The starting design is a 64-residue helical minibinder against small ribosomal subunit protein uS19 from Buchnera aphidicola subsp. Schizaphis graminum.

Target: MPRSLKKGPFIDVSLLKKVEKAVKINDKKPLKTWSRRSTVFPNMVGLTISVHNGRHHIPIFITEEMVGHKLGEFSLTRTYRGHTADKKVKKR

Starting binder: QESLVEYIRRKFGEYDEEILMWLRAFESRRISRRLMRRFLRRQAQKPENREMVRELLRFLEENQ

Predicted starting complex, target first:
């Protein structure tokens, strides 16, 4: 598996194994991971990966444009600042 | 009918696991021809993969 030090992208081995299994049996179920540092590999495209952002697993549908980026880029860790703004949404 | 992955494996052996993974993704239509070509051009800079990569690039150009 491509885990080259400086020449290849990083991927968590446990995540890679989950992806390989899902591709082999054509399993479309979301894969859960905490590995925000892992790179999106081409065999992930078309899968949904739920990446933990510190609070929730955020489901991310992987597209080819994401290949080469880190999963954490798509699972934001910041809590939005508009907590009080939500009071308008709750008036119903 | 023989797949591109099976053909490459037969002709060149299990030469590079990364390239084979990319070929499988391309063959299953998970990634576009454009992305595959970009990857192969970067791999062509590695001497150990040059012959296989050049053949794959030729195949991609001929089957547009």
């Amino acid at each position: 598996m491509p885990r080259s030090l400086k020449k290849g992208p990083f991927i968590d081995v446990s995540l890679l194994k989950k992806v390989e299994k899902a591709v082999k049996i054509n399993d479309k179920k979301p894969l859960k991971t905490w590995s925000r540092r892992s790179t999106v590999f081409p065999n992930m495209v078309g899968l949904t990966i739920s990446v933990h952002n510190g609070r929730h697993h955020i489901p991310i549908f992987i597209t080819e444009e994401m290949v080469g980026h880190k999963l954490g880029e798509f699972s934001l860790t910041r809590t939005y600042r508009g907590h009080t703004a939500d009071k308008k949404v709750k008036k119903r | 009918q023989e797949s591109l992955v099976e053909y490459i494996r037969r002709k060149f052996g299990e030469y590079d696991e990364e390239i084979l993974m990319w070929l499988r993704a391309f063959e299953s239509r998970r990634i576009s021809r454009r992305l595959m070509r970009r990857f192969l051009r970067r791999q062509a800079q590695k001497p150990e993969n040059r012959e296989m990569v050049r053949e794959l690039l030729r195949f991609l150009e001929e089957n547009q």

All structures and binding changes here are computed predictions, not laboratory measurements.

The binder's second helix lays M21, W22 and A25 around target P42, with E18 against target P2. In the following loop, R30 hydrogen-bonds to the backbone of target V45, I31 touches target P42, and S32 hydrogen-bonds to target E64. From the third helix, L35 meets target V67. Each variant is made from the template, the best design so far.

## Variant 1

Q: Binder W22 touches target P42 and V67, I31 touches P42, and S32 bonds to E64. What do W22Y, I31L and S32E do?

A: The modelled interface deteriorates sharply, leaving no reliable pose. The new glutamate may repel target E64, though any of the swaps could contribute.

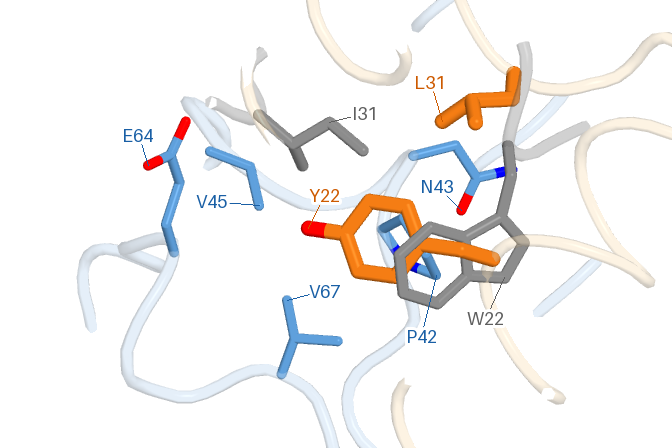
W22Y and I31L near target P42, E64 and V67, with old side chains gray, new ones orange and target residues blue. Here and below, any dashes link polar atoms that lie close in one sampled model; the description keeps to bonds found in a majority of the models.

## Variant 2

Q: Binder M21 lies against target F41, P42 and N43, A25 against P42, and R30 against N43 and V45. How do M21I, A25I and R30I fare?

A: Together they are computed to be highly unfavorable, and the binder's placement becomes uncertain. One possible cause is that isoleucine cannot supply arginine's side-chain hydrogen bond.

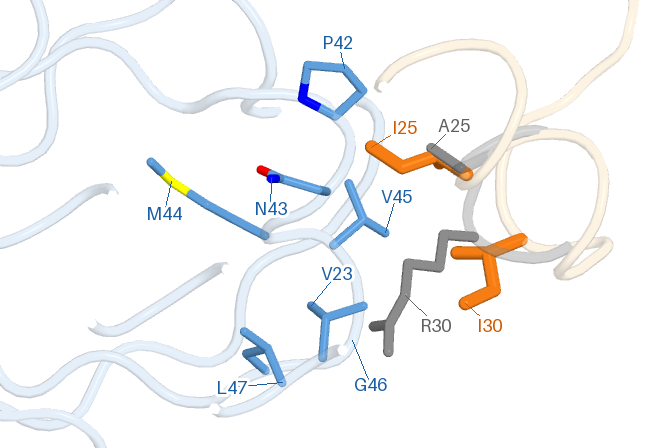
R30I and A25I, overlaid on the template's pose, near target P42, N43 and V45.

## Variant 3

Q: What follows from R9A, L20E and A44L, at binder positions with no steady target contact?

A: The modelled interface deteriorates, with no dependable pose. Contacts do not explain this; the binder's own fold may be disturbed.

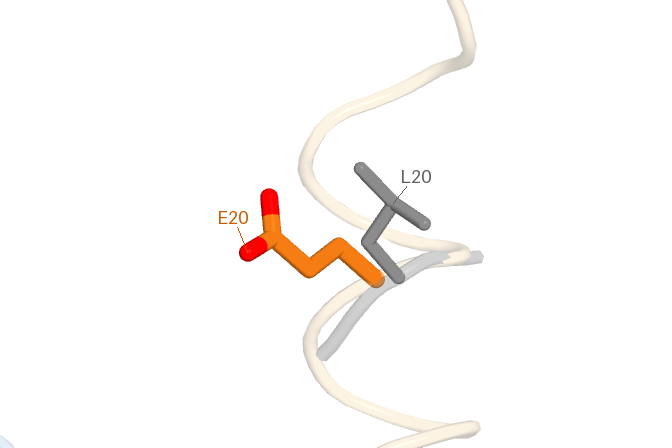
L20E overlaid on the template's pose, with no target residue nearby.

## Variant 4

Q: Binder A25 touches target P42, while E17 and Q45 have no lasting partners. What about E17Y, A25S and Q45R?

A: The modelled interface improves, and this becomes the template. In a shifted pose, Y17 rests on target L16 and hydrogen-bonds to target E20. S25 keeps target P42 and bonds to the backbone of target N43, L35 gains target E64, and R45 stays unengaged. The two added hydroxyl groups plausibly help, but their effects cannot be separated.

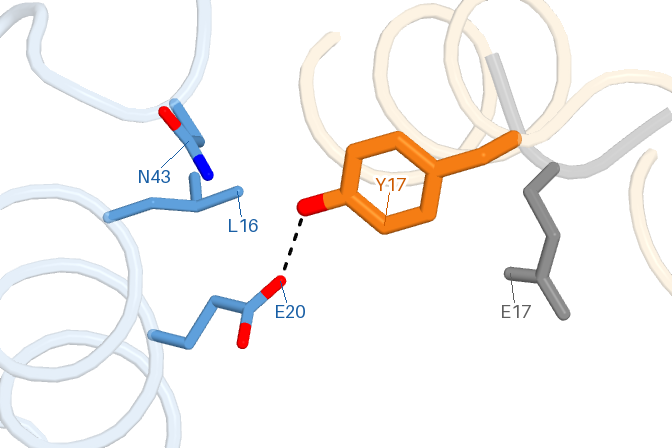
E17Y beside target L16, E20 and N43.

## Variant 5

Q: Binder Y17 meets target L16 and E20, and L35 meets E64 and V67. What happens with Y17R and L35F?

A: The pair is computed to be very unfavorable and yields no trustworthy pose. Arginine may lose the ring's packing, or phenylalanine may crowd leucine's site.

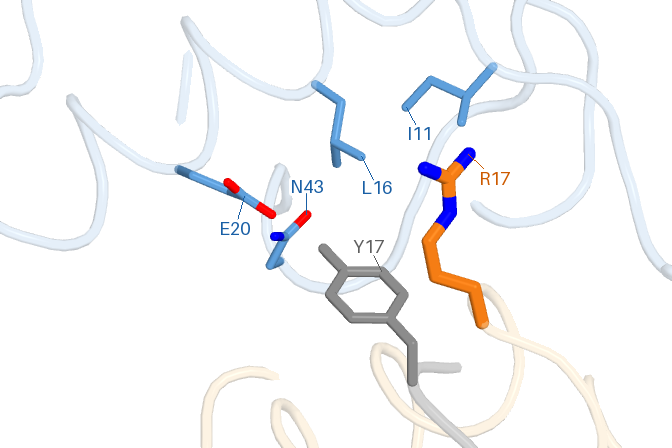
Y17R near target I11, L16 and E20.

## Variant 6

Q: Y17E, M21I and I31A alter the binder's contacts with target L16 and E20, F41 through N43, and P42 and V45, respectively. What results?

A: The modelled interface deteriorates greatly, without a settled pose. Glutamate could repel target E20, and alanine probably leaves target P42 less covered.

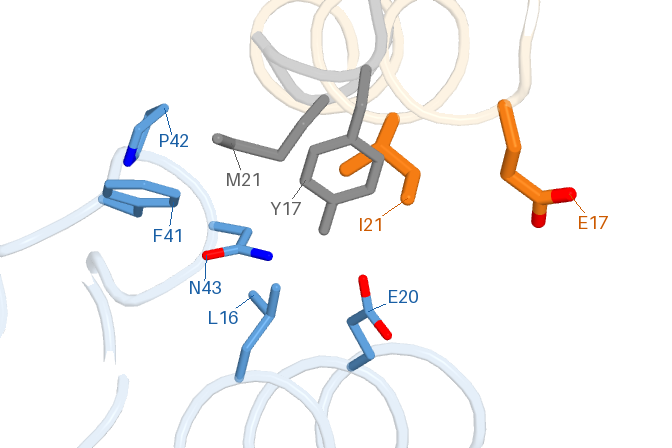
M21I and Y17E, overlaid on the template's pose, near target L16, E20 and F41.

## Variant 7

Q: Binder Y17 touches target L16 and E20, E18 now touches P9, and M21 spans F41 through N43. How do Y17K, E18I and M21Y perform?

A: They are computed to be strongly unfavorable. No clear pose emerges; tyrosine may be too bulky for methionine's place, among other possible causes.

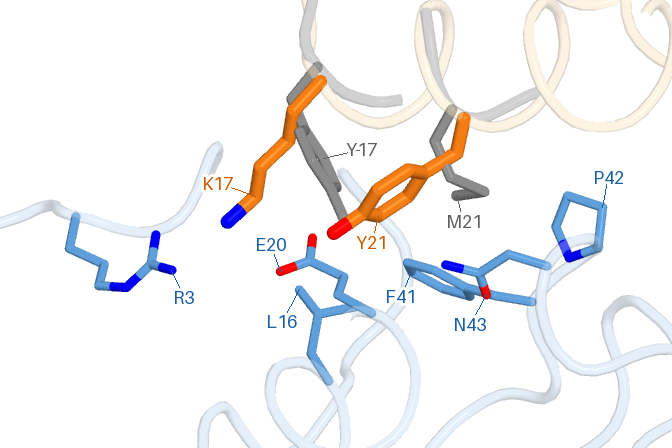
M21Y and Y17K, overlaid on the template's pose, near target L16, F41 and P42.

## Variant 8

Q: Binder Y17 contacts target L16 and E20, R30 contacts V23, N43 and V45, and L35 contacts E64 and V67. What do Y17T, R30G and L35A bring?

A: The modelled interface deteriorates severely, and the pose is uncertain. Shortening all three side chains likely strips away packing, along with arginine's hydrogen bond.

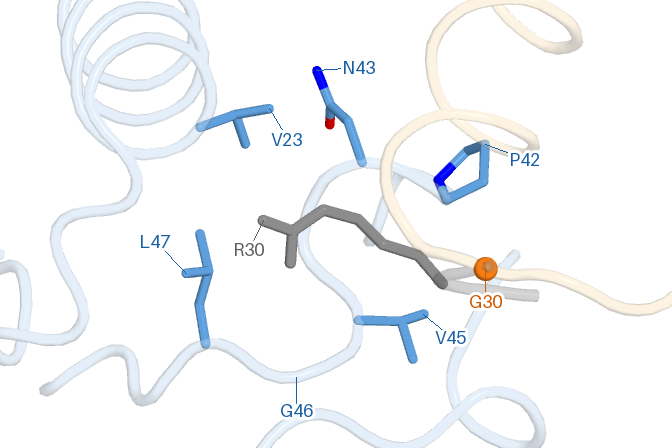
R30G, overlaid on the template's pose, near target V23, N43 and V45.

## Variant 9

Q: Binder M21 and W22 both touch target P42, while S32 bonds to target E64. What comes of M21E, W22M and S32R?

A: This set is computed to be very unfavorable, with no reliable placement. A charge beside target F41 and P42 may be costly, as may losing the tryptophan ring or serine hydroxyl.

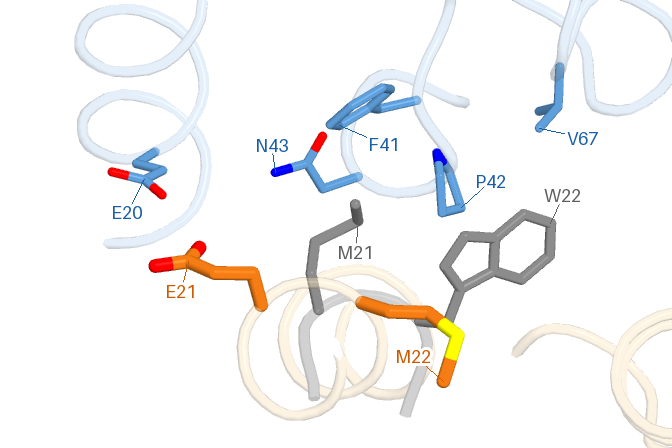
M21E and W22M, overlaid on the template's pose, near target F41, P42 and V67.

## Variant 10

Q: Binder Y17 hydrogen-bonds to target E20, and R30 to the backbone of target V45. What is the effect of Y17R and R30V?

A: The modelled interface deteriorates steeply, leaving the pose unresolved. Valine's side chain cannot donate a hydrogen bond, but losing the tyrosine may matter too.

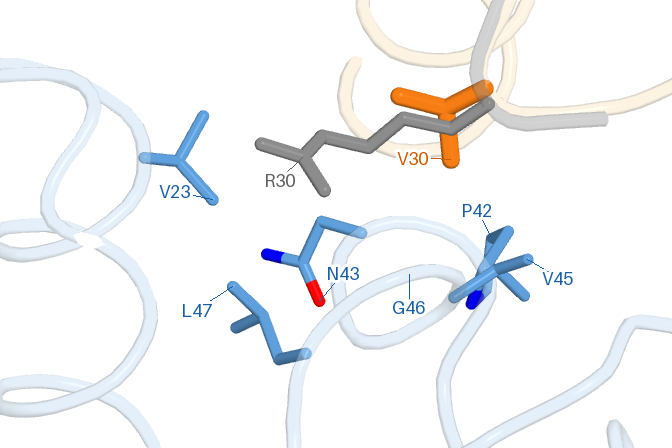
R30V, overlaid on the template's pose, near target V23, N43 and V45.

## Variant 11

Q: Binder M21 covers target F41, P42 and N43, while loop residues S3 and K46 lack steady contacts. How do S3T, M21I and K46V fare?

A: They are computed to be favorable, and all three enter the template. I21 keeps methionine's partners and adds target L16, while T3 and V46 remain unengaged. Binder E18 gains target F41, and R30 now also leans on target V45.

Branched, nonpolar isoleucine seems to suit this patch, although M21I is never tested alone. Its presence here suggests that variants 2 and 6 suffer from their accompanying swaps.

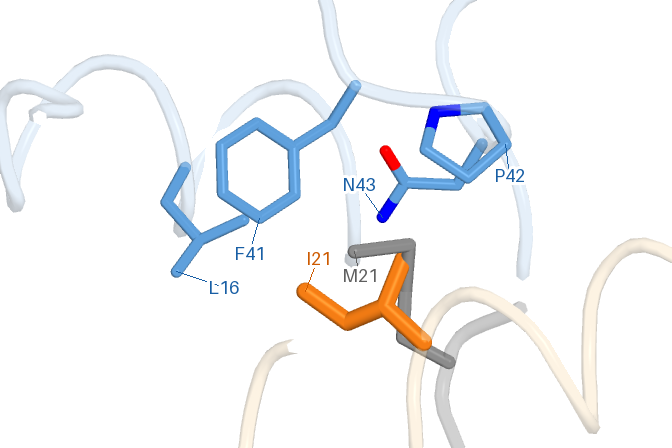
M21I against target L16, F41, P42 and N43.

## Variant 12

Q: Binder I19 has no steady partner, R30 meets target V23, N43 and V45, and L35 meets E64 and V67. What about I19Y, R30N and L35F?

A: The modelled interface deteriorates heavily, with no credible pose. Asparagine can donate hydrogen bonds but may fall short of arginine's reach, and either new ring could add crowding.

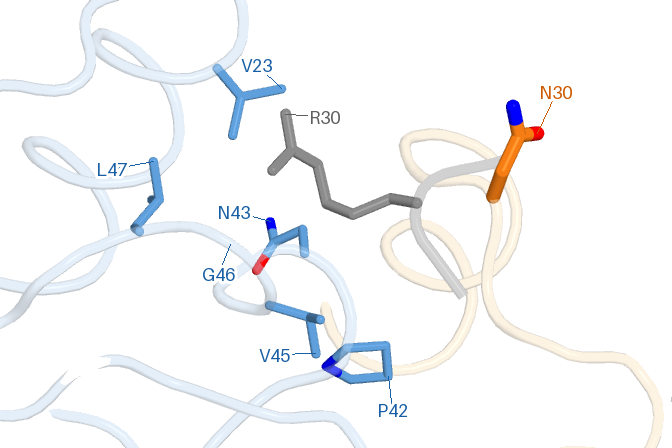
R30N near target V23, N43 and V45.

## Variant 13

Q: Binder loop residues E14 and D16 lack lasting contacts, and L35 touches target E64 and V67. What do E14D, D16S and L35I change?

A: The combination is computed to be highly unfavorable. The pose shifts: S16 bonds to the backbone of target K6 and K7, I35 adds target E65, and W22 adds target P9, F41 and G68. However, E18 leaves target P9, I21 leaves target P42, and S25 loses its bond to target N43. These losses may outweigh the gains.

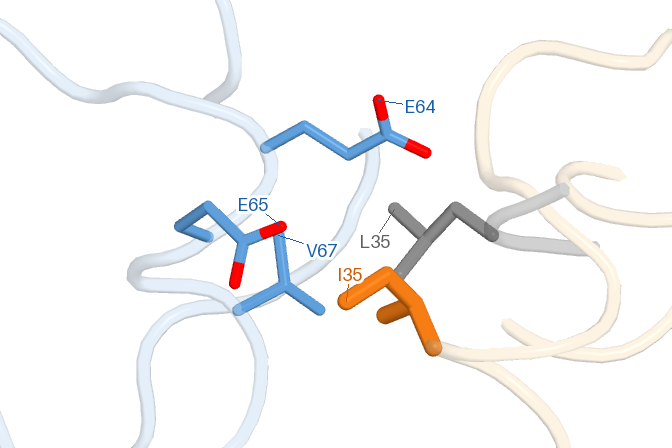
L35I beside target E64, E65 and V67.

## Variant 14

Q: V53 and E61, in the binder's fourth helix, make no steady target contact. What happens with V53A and E61R?

A: The modelled interface improves, and both swaps join the template. Neither new residue engages the target. Binder R30 now lies near the similarly charged target K28, which does not explain the gain.

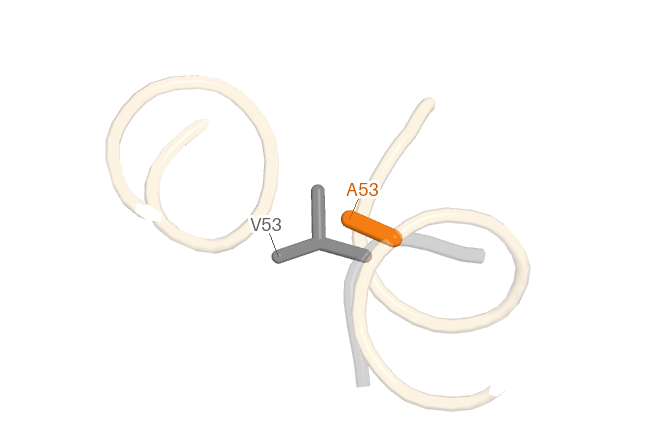
V53A, with no target residue nearby.

## Variant 15

Q: How do I8A, M36L and E55D perform, at binder helix positions outside the interface?

A: They are computed to be strongly unfavorable. The new residues stay off the target, but the pose shifts: E18 leaves target F41, and R30 moves from target K28 and loses its packing against target V45. Altered packing within the binder may be responsible.

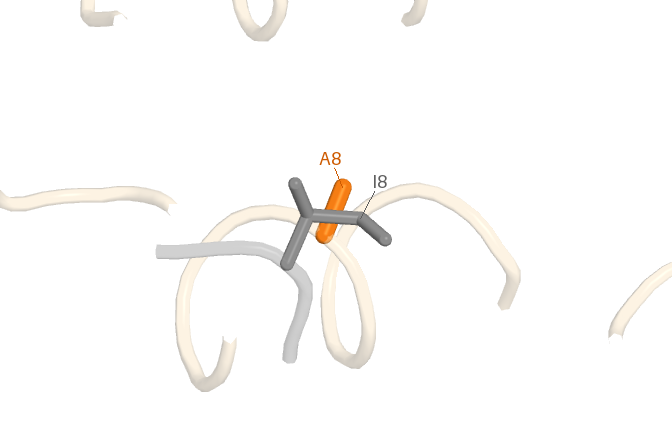
I8A, with the old binder overlaid on the new pose and no target residue nearby.

## Variant 16

Q: Binder E6, F12 and L23 have no lasting target partners. What follows from E6A, F12Y and L23A?

A: The modelled interface deteriorates. The swapped positions remain unengaged, yet E18 loses target F41, and R30 and I31 stop packing against target V45. The helices may support the binding face less well.

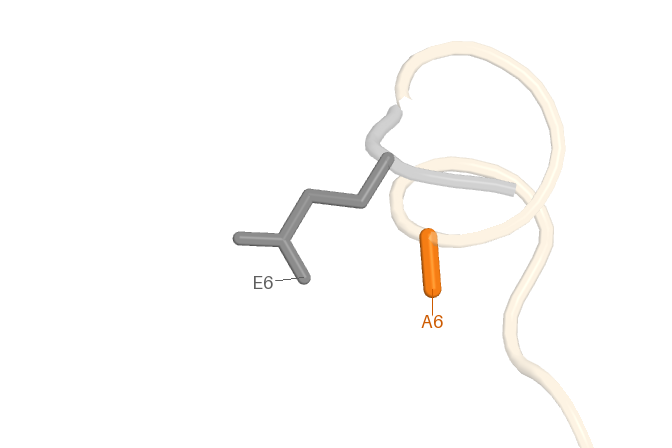
E6A, with no target residue nearby.

## What the target wants

The best design is variant 14, whose modelled interface is confidently predicted and improves greatly on the start. It carries S3T, E17Y, M21I, A25S, Q45R, K46V, V53A and E61R.

Final binder: QETLVEYIRRKFGEYDYEILIWLRSFESRRISRRLMRRFLRRQARVPENREMARELLRFLRENQ

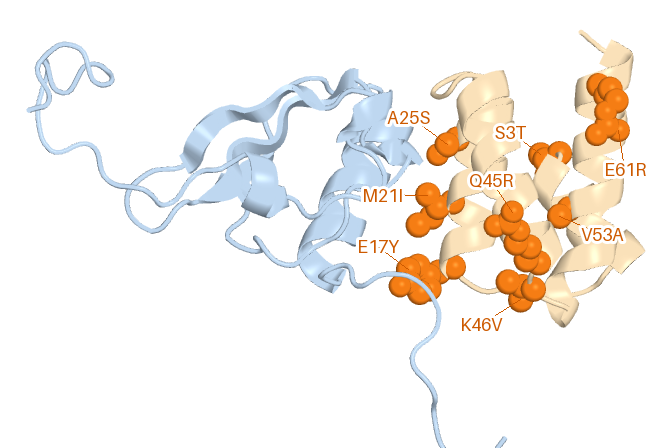
The final complex, with the target pale blue, the binder pale orange and side chains changed from the start as orange spheres.

The predictions favor nonpolar cover around target P42, supplied by binder I21, W22 and I31, with W22 and L35 against target V67. They also favor an aromatic residue at binder position 17, where tyrosine ends up against target F41. Hydrogen bonds frame this patch: small S25 to the backbone of target N43, long R30 to the backbone of target V45, and S32 to target E64.

The predictions disfavor variants that replace binder Y17, W22, R30, I31, S32 or L35, or put glutamate or tyrosine at position 21, though all these swaps come bundled with others. Trimming nonpolar helix residues such as I8 and L23 also warrants caution, since positions away from the target can still change the modelled fit.